The target is a Roadblock/LAMTOR2 domain-containing protein from Chloroflexota.

Target sequence: MVSVDDRIRRLNLLLHQMQELTPNVEASAIVSPEGLVLASAMPNGTDEQEIGAMSAAVLTLGERIARELLSGRVKQVYVEGENTGYVFLTSIGEEAILVTLANPDAKLALVFMDMGRIASEAQQILQEDILAEMELA

Starting minibinder sequence: SSSELLESIRRLFSSASEEEIFKKALREAAKSLKESKKKGAVTADMTDPNGVKFRIVIIKEEEYEKLMRSL

Co-folded model of the target and the binder:
Amino acid sequence: MVSVDDRIRRLNLLLHQMQELTPNVEASAIVSPEGLVLASAMPNGTDEQEIGAMSAAVLTLGERIARELLSGRVKQVYVEGENTGYVFLTSIGEEAILVTLANPDAKLALVFMDMGRIASEAQQILQEDILAEMELA
Amino acid sequence: SSSELLESIRRLFSSASEEEIFKKALREAAKSLKESKKKGAVTADMTDPNGVKFRIVIIKEEEYEKLMRSL
């Protein structure tokens, strides 16, 4: 069984890689659907609990509205501020949410590509945990 | 900066009345998508009580998968 510390370490590594390699990404986190922060790359120890709670609330509300009005599952909600930047909330399967904060200079195609890669890799790490728990049961 | 945007979003969740404003924006975005016949993306523009302008975009799984294949 893969340890909790090992999984969290690998998730944190993914987020740090995104911030180092993707221009204009300022912060990121992986949060549970309930708003618990599983991993983060936040400068200066920002209020992770508030970001987790906000992210879960926004994505949950978006999913409810999309289900009621549009038929389908929400994959991503993002907020673009006029000259203030972006907040992206991307589902990682049904297990988690990838939060990405980017400044106004971000090149969206690059951010989308890297968020997609990070979300896919994070999903694999999280699915290892599920498979390990199933084997123990 | 993304910090200013995050603060605007946090403010929307700081009270029930402001959370209702955010819910209305999301519903208007979903209605706009339905009316515009766009697939998988919903947009709405709004201004928070401090005058910060932002746009909310909702992307359904089908359209997200198309976007990722095109990259």

Every structure and outcome here reflects a computed view of the interface, and none was measured in a lab.

The first variant puts S1R into the starting design, which serves as the parent, meaning the best design so far. The binder's N-terminal S1 makes a backbone-to-backbone hydrogen bond with target T84. The variant's predicted affinity stays about level with the parent's, so the substitution is not kept. R1 makes the same bond, which presumably depends little on the side chain.

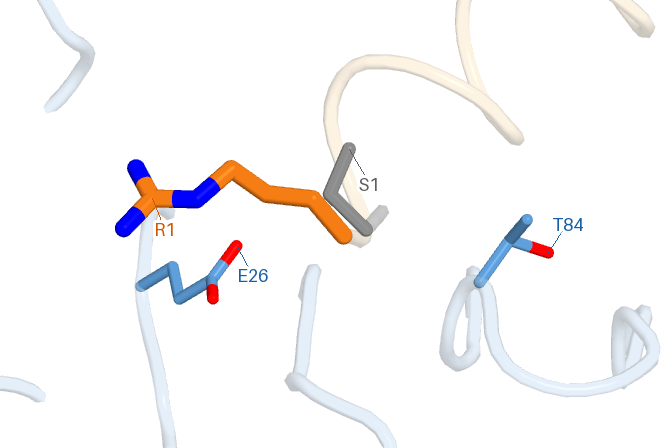
S1R, with the old side chain in gray, the new one in orange, and target E26 and T84 in blue. In every panel, a dashed line is a polar contact in that particular model; some don't hold up in repeat predictions, and the text doesn't count them.

A30V enlarges an alanine in the binder's second helix that rests against target L69 and L70. In this variant, the modelled interaction is weakened, and the parent stands. V30 touches target E68 instead, while binder K23 and R27 lose their packing against target L61 and I65. The branched valine may be too bulky to let the helix sit as before.

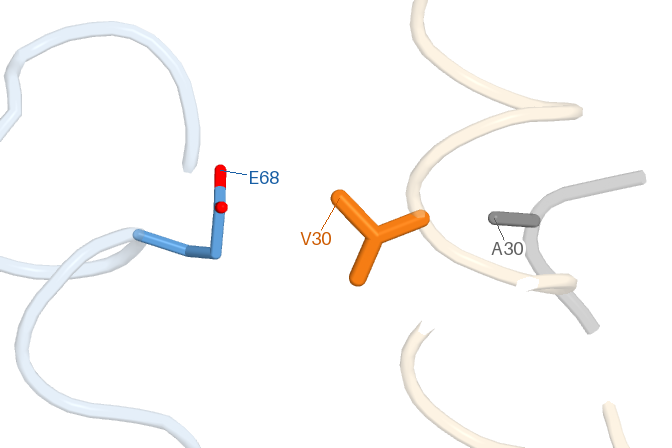
A30V beside target E68, with the old binder laid onto the new pose.

K60I replaces a lysine in the binder's second strand that lies against target L70 and hydrogen-bonds to the backbone of target L70 and S71. The variant is predicted to engage the target far more strongly, and it becomes the parent. I60 gives up those hydrogen bonds and nestles against target A66, L70 and R73; elsewhere, binder R10 gains a salt bridge with target E50. A compact hydrophobic side chain probably suits this partly nonpolar site better than a charge that is costly to remove from water.

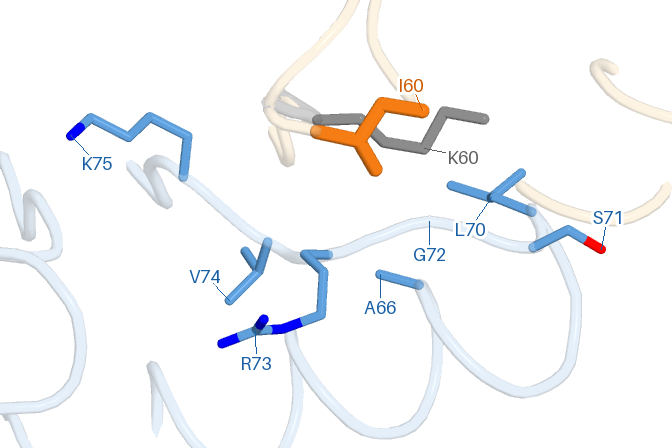
K60I among target A66, L70, S71 and R73.

V57P falls in the same strand, where V57 pairs its backbone with target Y78 and also packs against that residue. Predicted affinity sinks far below the parent's, so valine stays. P57 still shows a backbone hydrogen bond and packing with Y78, so the local contacts hardly explain the drop. Proline has no amide hydrogen and restricts the backbone, which could compromise the pairing of the strands.

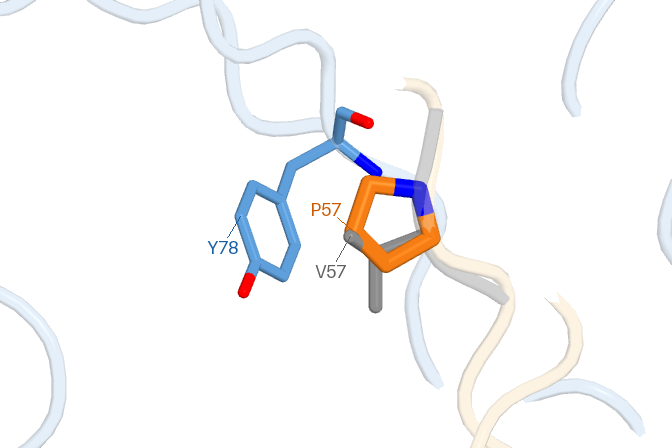
V57P next to target Y78.

K53R exchanges one positive residue for another earlier in the strand, where K53 only grazes target G81 and E82. The computed interaction is essentially preserved, and the parent is unchanged. R53 forms a salt bridge with target E82. Such a pair may add little when water can solvate both charges about as well as they satisfy each other.

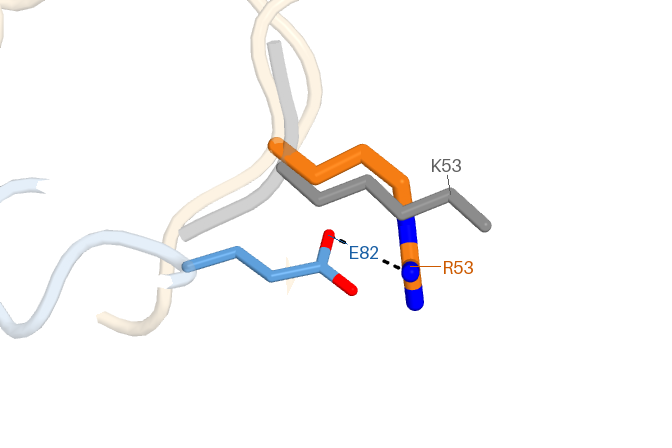
K53R next to target E82.

R10Y, in the binder's first helix, replaces an arginine that both packs against target E50 and forms a salt bridge with it. This variant is expected to engage the target less strongly than the parent and is set aside. Y10 lies against target M54, which binder I9 no longer touches. Losing the charge pair, disturbing the neighboring hydrophobic packing, or both could account for the result.

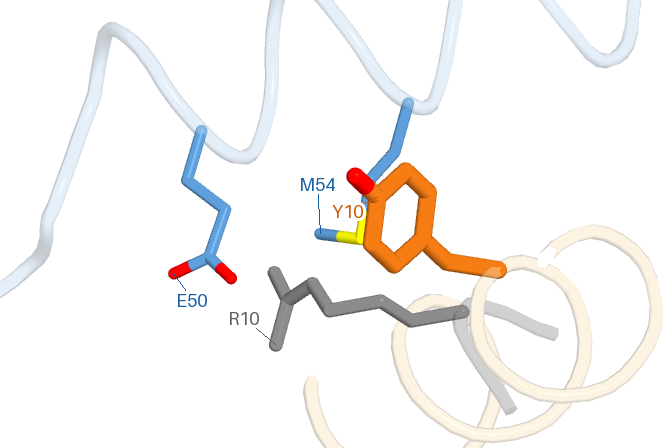
R10Y with target E50 and M54.

F54D puts an acid in the binder's second strand, in place of an aromatic ring that sits on target V79. The variant's computed affinity falls far below the parent's, and F54 is retained. D54 only brushes the target stretch from V79 to E82, and binder S1 and S2 lose their backbone bonds to target T84. The likely cost is the loss of hydrophobic cover for V79, perhaps compounded by a negative charge near target E80 and E82.

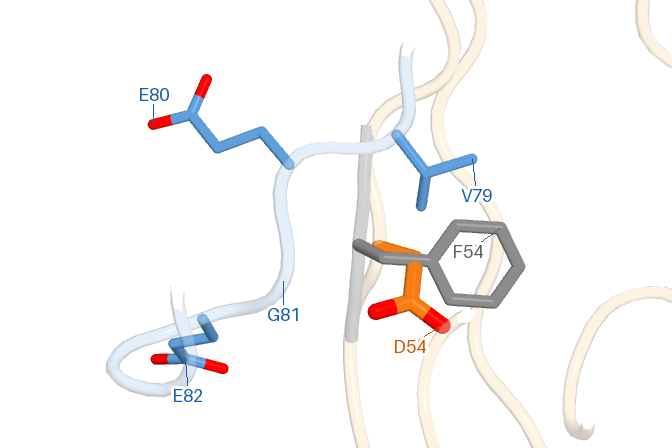
F54D alongside target V79, E80, G81 and E82.

K23Q removes a charge from the binder's second helix, where K23 leans on target L61. In this variant, the predicted interaction holds roughly steady, and the substitution is not adopted. Q23 leans on L61 too, and binder A30 picks up contact with target L70. The methylene groups common to lysine and glutamine seem sufficient here.

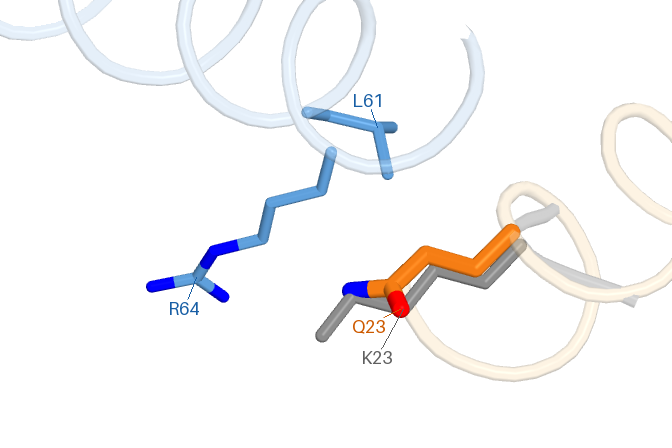
K23Q near target L61 and R64.

L6I moves the branch point of a side chain in the binder's first helix that reaches target I51, M54, V87 and L101. The variant is modelled to engage the target about as strongly as the parent, which stays in place. Of those partners, I6 keeps only V87. The contacts do not explain why this thinner packing costs so little.

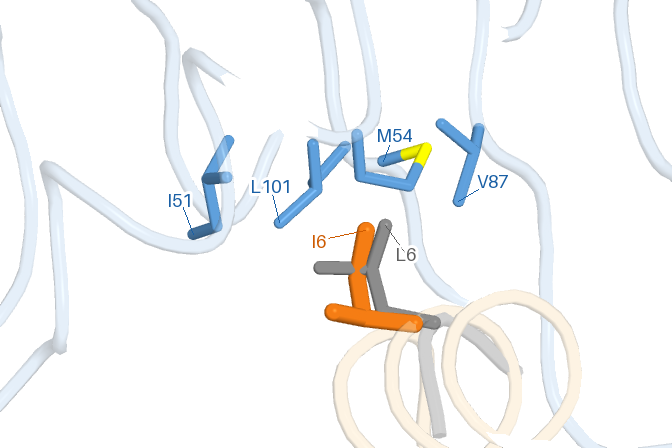
L6I with target I51, M54, V87 and L101.

L67R brings a charge into the binder's third helix, where L67 meets target F112. Predicted affinity remains close to the parent's, and the substitution is left behind. R67 makes only glancing contact with target Y78, and binder M68 also comes away from target F112. This suggests that packing against F112 contributes little to the interface.

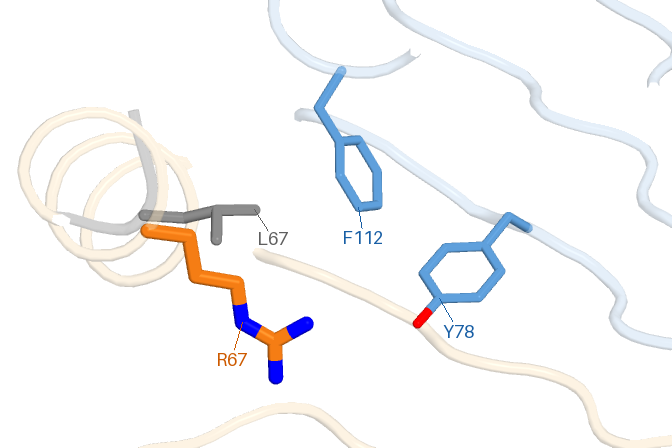
L67R with target Y78 and F112.

Y64H shrinks an aromatic residue in the same helix that lies along target K75 and Q76. The interaction is predicted to weaken, so tyrosine stays. H64 has no stable contact with the target, and packing shifts elsewhere, with binder L6 losing target V87 and L101. The larger tyrosine ring probably reaches the aliphatic parts of K75 and Q76 in a way that histidine cannot.

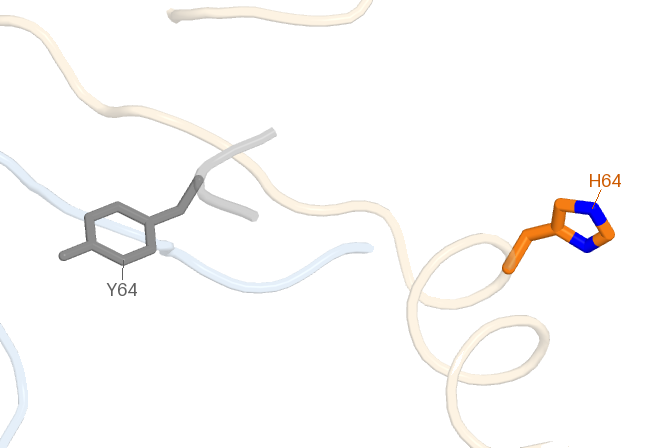
Y64H, with the old binder laid onto the new pose and no target residue close enough to draw.

E61N shortens and neutralizes another residue of the binder's third helix. E61 makes a backbone hydrogen bond with target R73 and rests against both R73 and target K75. The variant is computed to engage the target less strongly than the parent and is dropped. N61 keeps the backbone bond but loses the packing. Glutamate's length, and perhaps its charge beside these basic residues, appears to matter, although the same distant contacts shift as with Y64H.

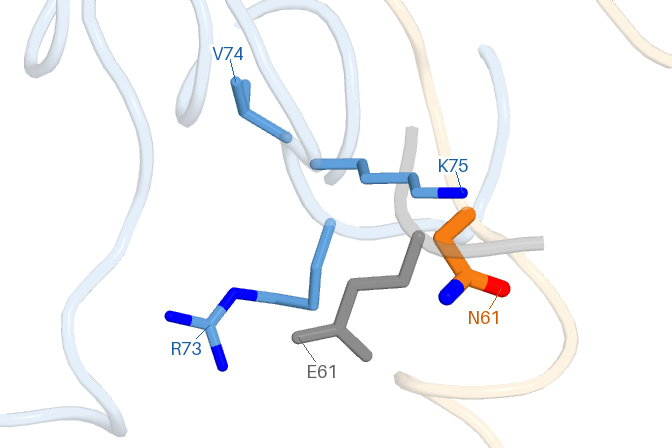
E61N beside target R73, V74 and K75.

I59R alters a residue of the binder's second strand that bonds through its backbone to target K75 and Q76 and packs against target Y78. The variant's expected affinity is about level with the parent's, so I59 remains. R59 loses the Y78 contact but keeps the backbone bonds, which are probably this position's main contribution.

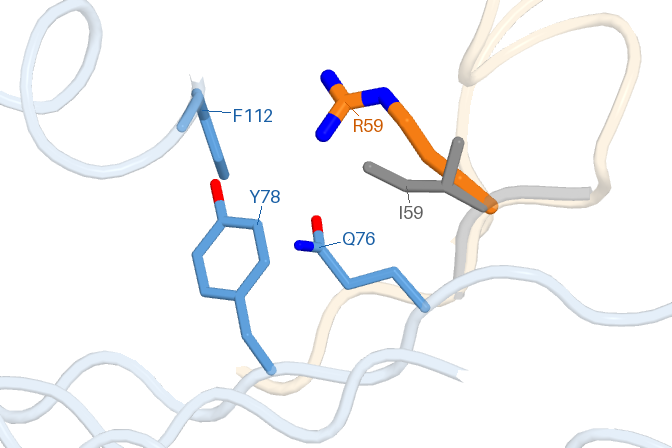
I59R with target Q76, Y78 and F112.

I56K places a charge on the same strand, where I56 contacts target V79. In this variant, the modelled interaction is greatly weakened, and the parent is kept. K56 still touches V79, but the binder's N-terminus loses its hydrogen bonds to target E26 and T84. Side chains alternate along a strand, so position 56 should face the same way as binder F54, and burying a charge on that hydrophobic face is a plausible cause.

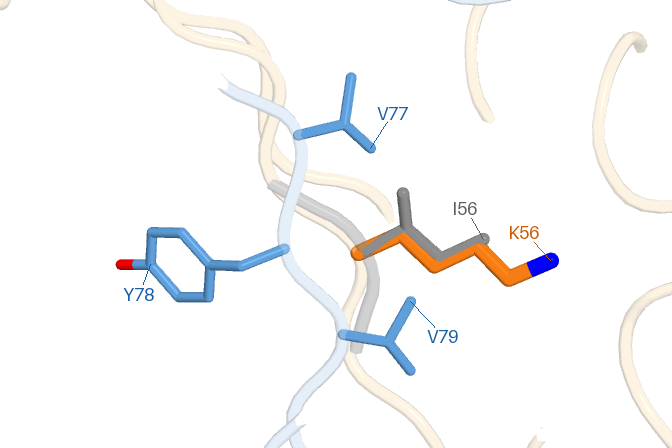
I56K alongside target V77, Y78 and V79.

L71I changes the binder's C-terminal residue, which sits against target A109 and M113. The variant is predicted to engage the target about as strongly as the parent and is not carried forward. I71 touches the same residues, suggesting that this patch accepts either hydrophobic shape.

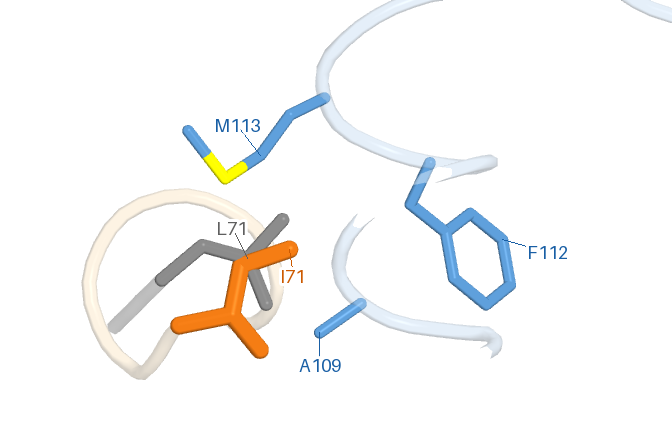
L71I near target A109, F112 and M113.

S3F puts an aromatic ring early in the binder's first helix, where S3 has no lasting contact with the target. Predicted affinity rises above the parent's, and this variant becomes the new parent. F3 packs against target A27, P43 and L101, while binder S1 loses its bond to target T84 and binder I56 its contact with target V79. Covering more nonpolar surface probably outweighs those losses.

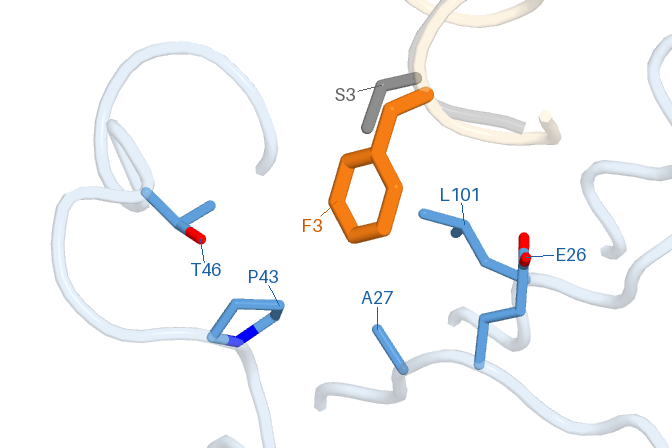
S3F among target E26, A27, P43, T46 and L101.

I60K restores the original lysine with F3 now present, replacing an isoleucine that touches target L70, G72 and R73. The computed interaction is weakened, so isoleucine stays. K60 contacts L70 and regains a hydrogen bond to the backbone of target S71, but it no longer packs against G72 or R73, and binder V42 loses touch with target L70. The reversal supports the inference that nonpolar packing is worth more here than a hydrogen bond.

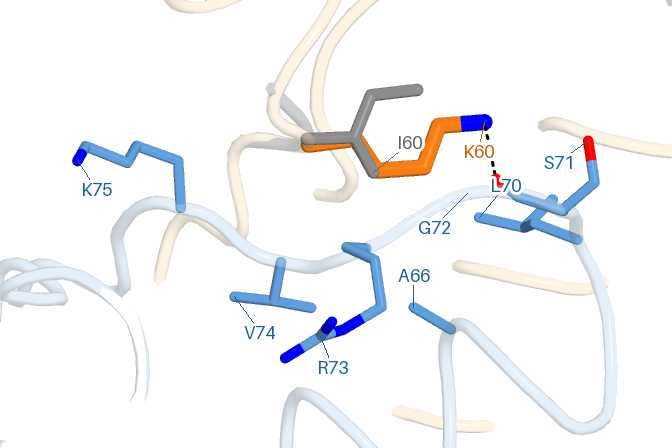
I60K among target L70, S71, G72 and R73.

The best design overall carries K60I and S3F. It is predicted to bind far more strongly than the starting design, and its interface is modelled with confidence.

Final sequence: SSFELLESIRRLFSSASEEEIFKKALREAAKSLKESKKKGAVTADMTDPNGVKFRIVIIIEEEYEKLMRSL

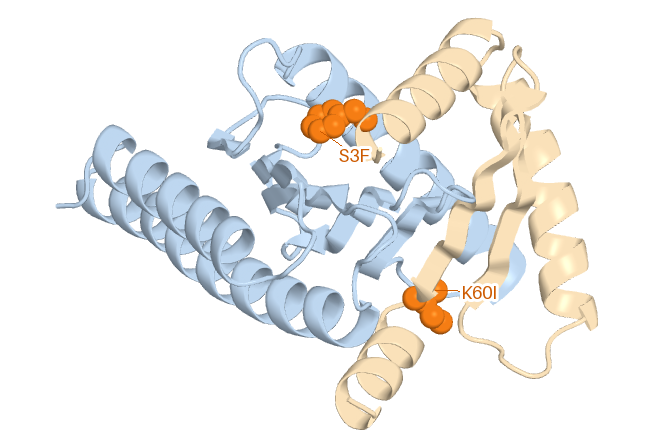
The final complex, with the target in pale blue, the binder in pale orange, and the S3F and K60I side chains as orange spheres.

The predictions favor a binder whose strand pairs with the target's K75 to E80 strand through the backbones of binder positions 55, 57 and 59. They favor hydrophobic residues at binder positions 54 and 56, near target V79, and isoleucine over lysine at 60, against target L70, G72 and R73. Just beyond the strand, binder E61 and Y64 seem to need their reach to pack along target R73, K75 and Q76.

In the binder's first helix, the predictions favor phenylalanine at 3, over target A27, P43 and L101, and arginine at 10, opposite target E50. Binder L5, I9, F13, F22 and L26 cover further nonpolar surface, though no variant tests them. Binder positions 1, 6, 23, 53, 59, 67 and 71 each tolerate the substitution tried without a clear gain. The changes to avoid most, judging by the predicted losses, are aspartate at 54, lysine at 56 and proline at 57, followed by extra bulk at 30, tyrosine at 10, and shorter side chains at 61 and 64.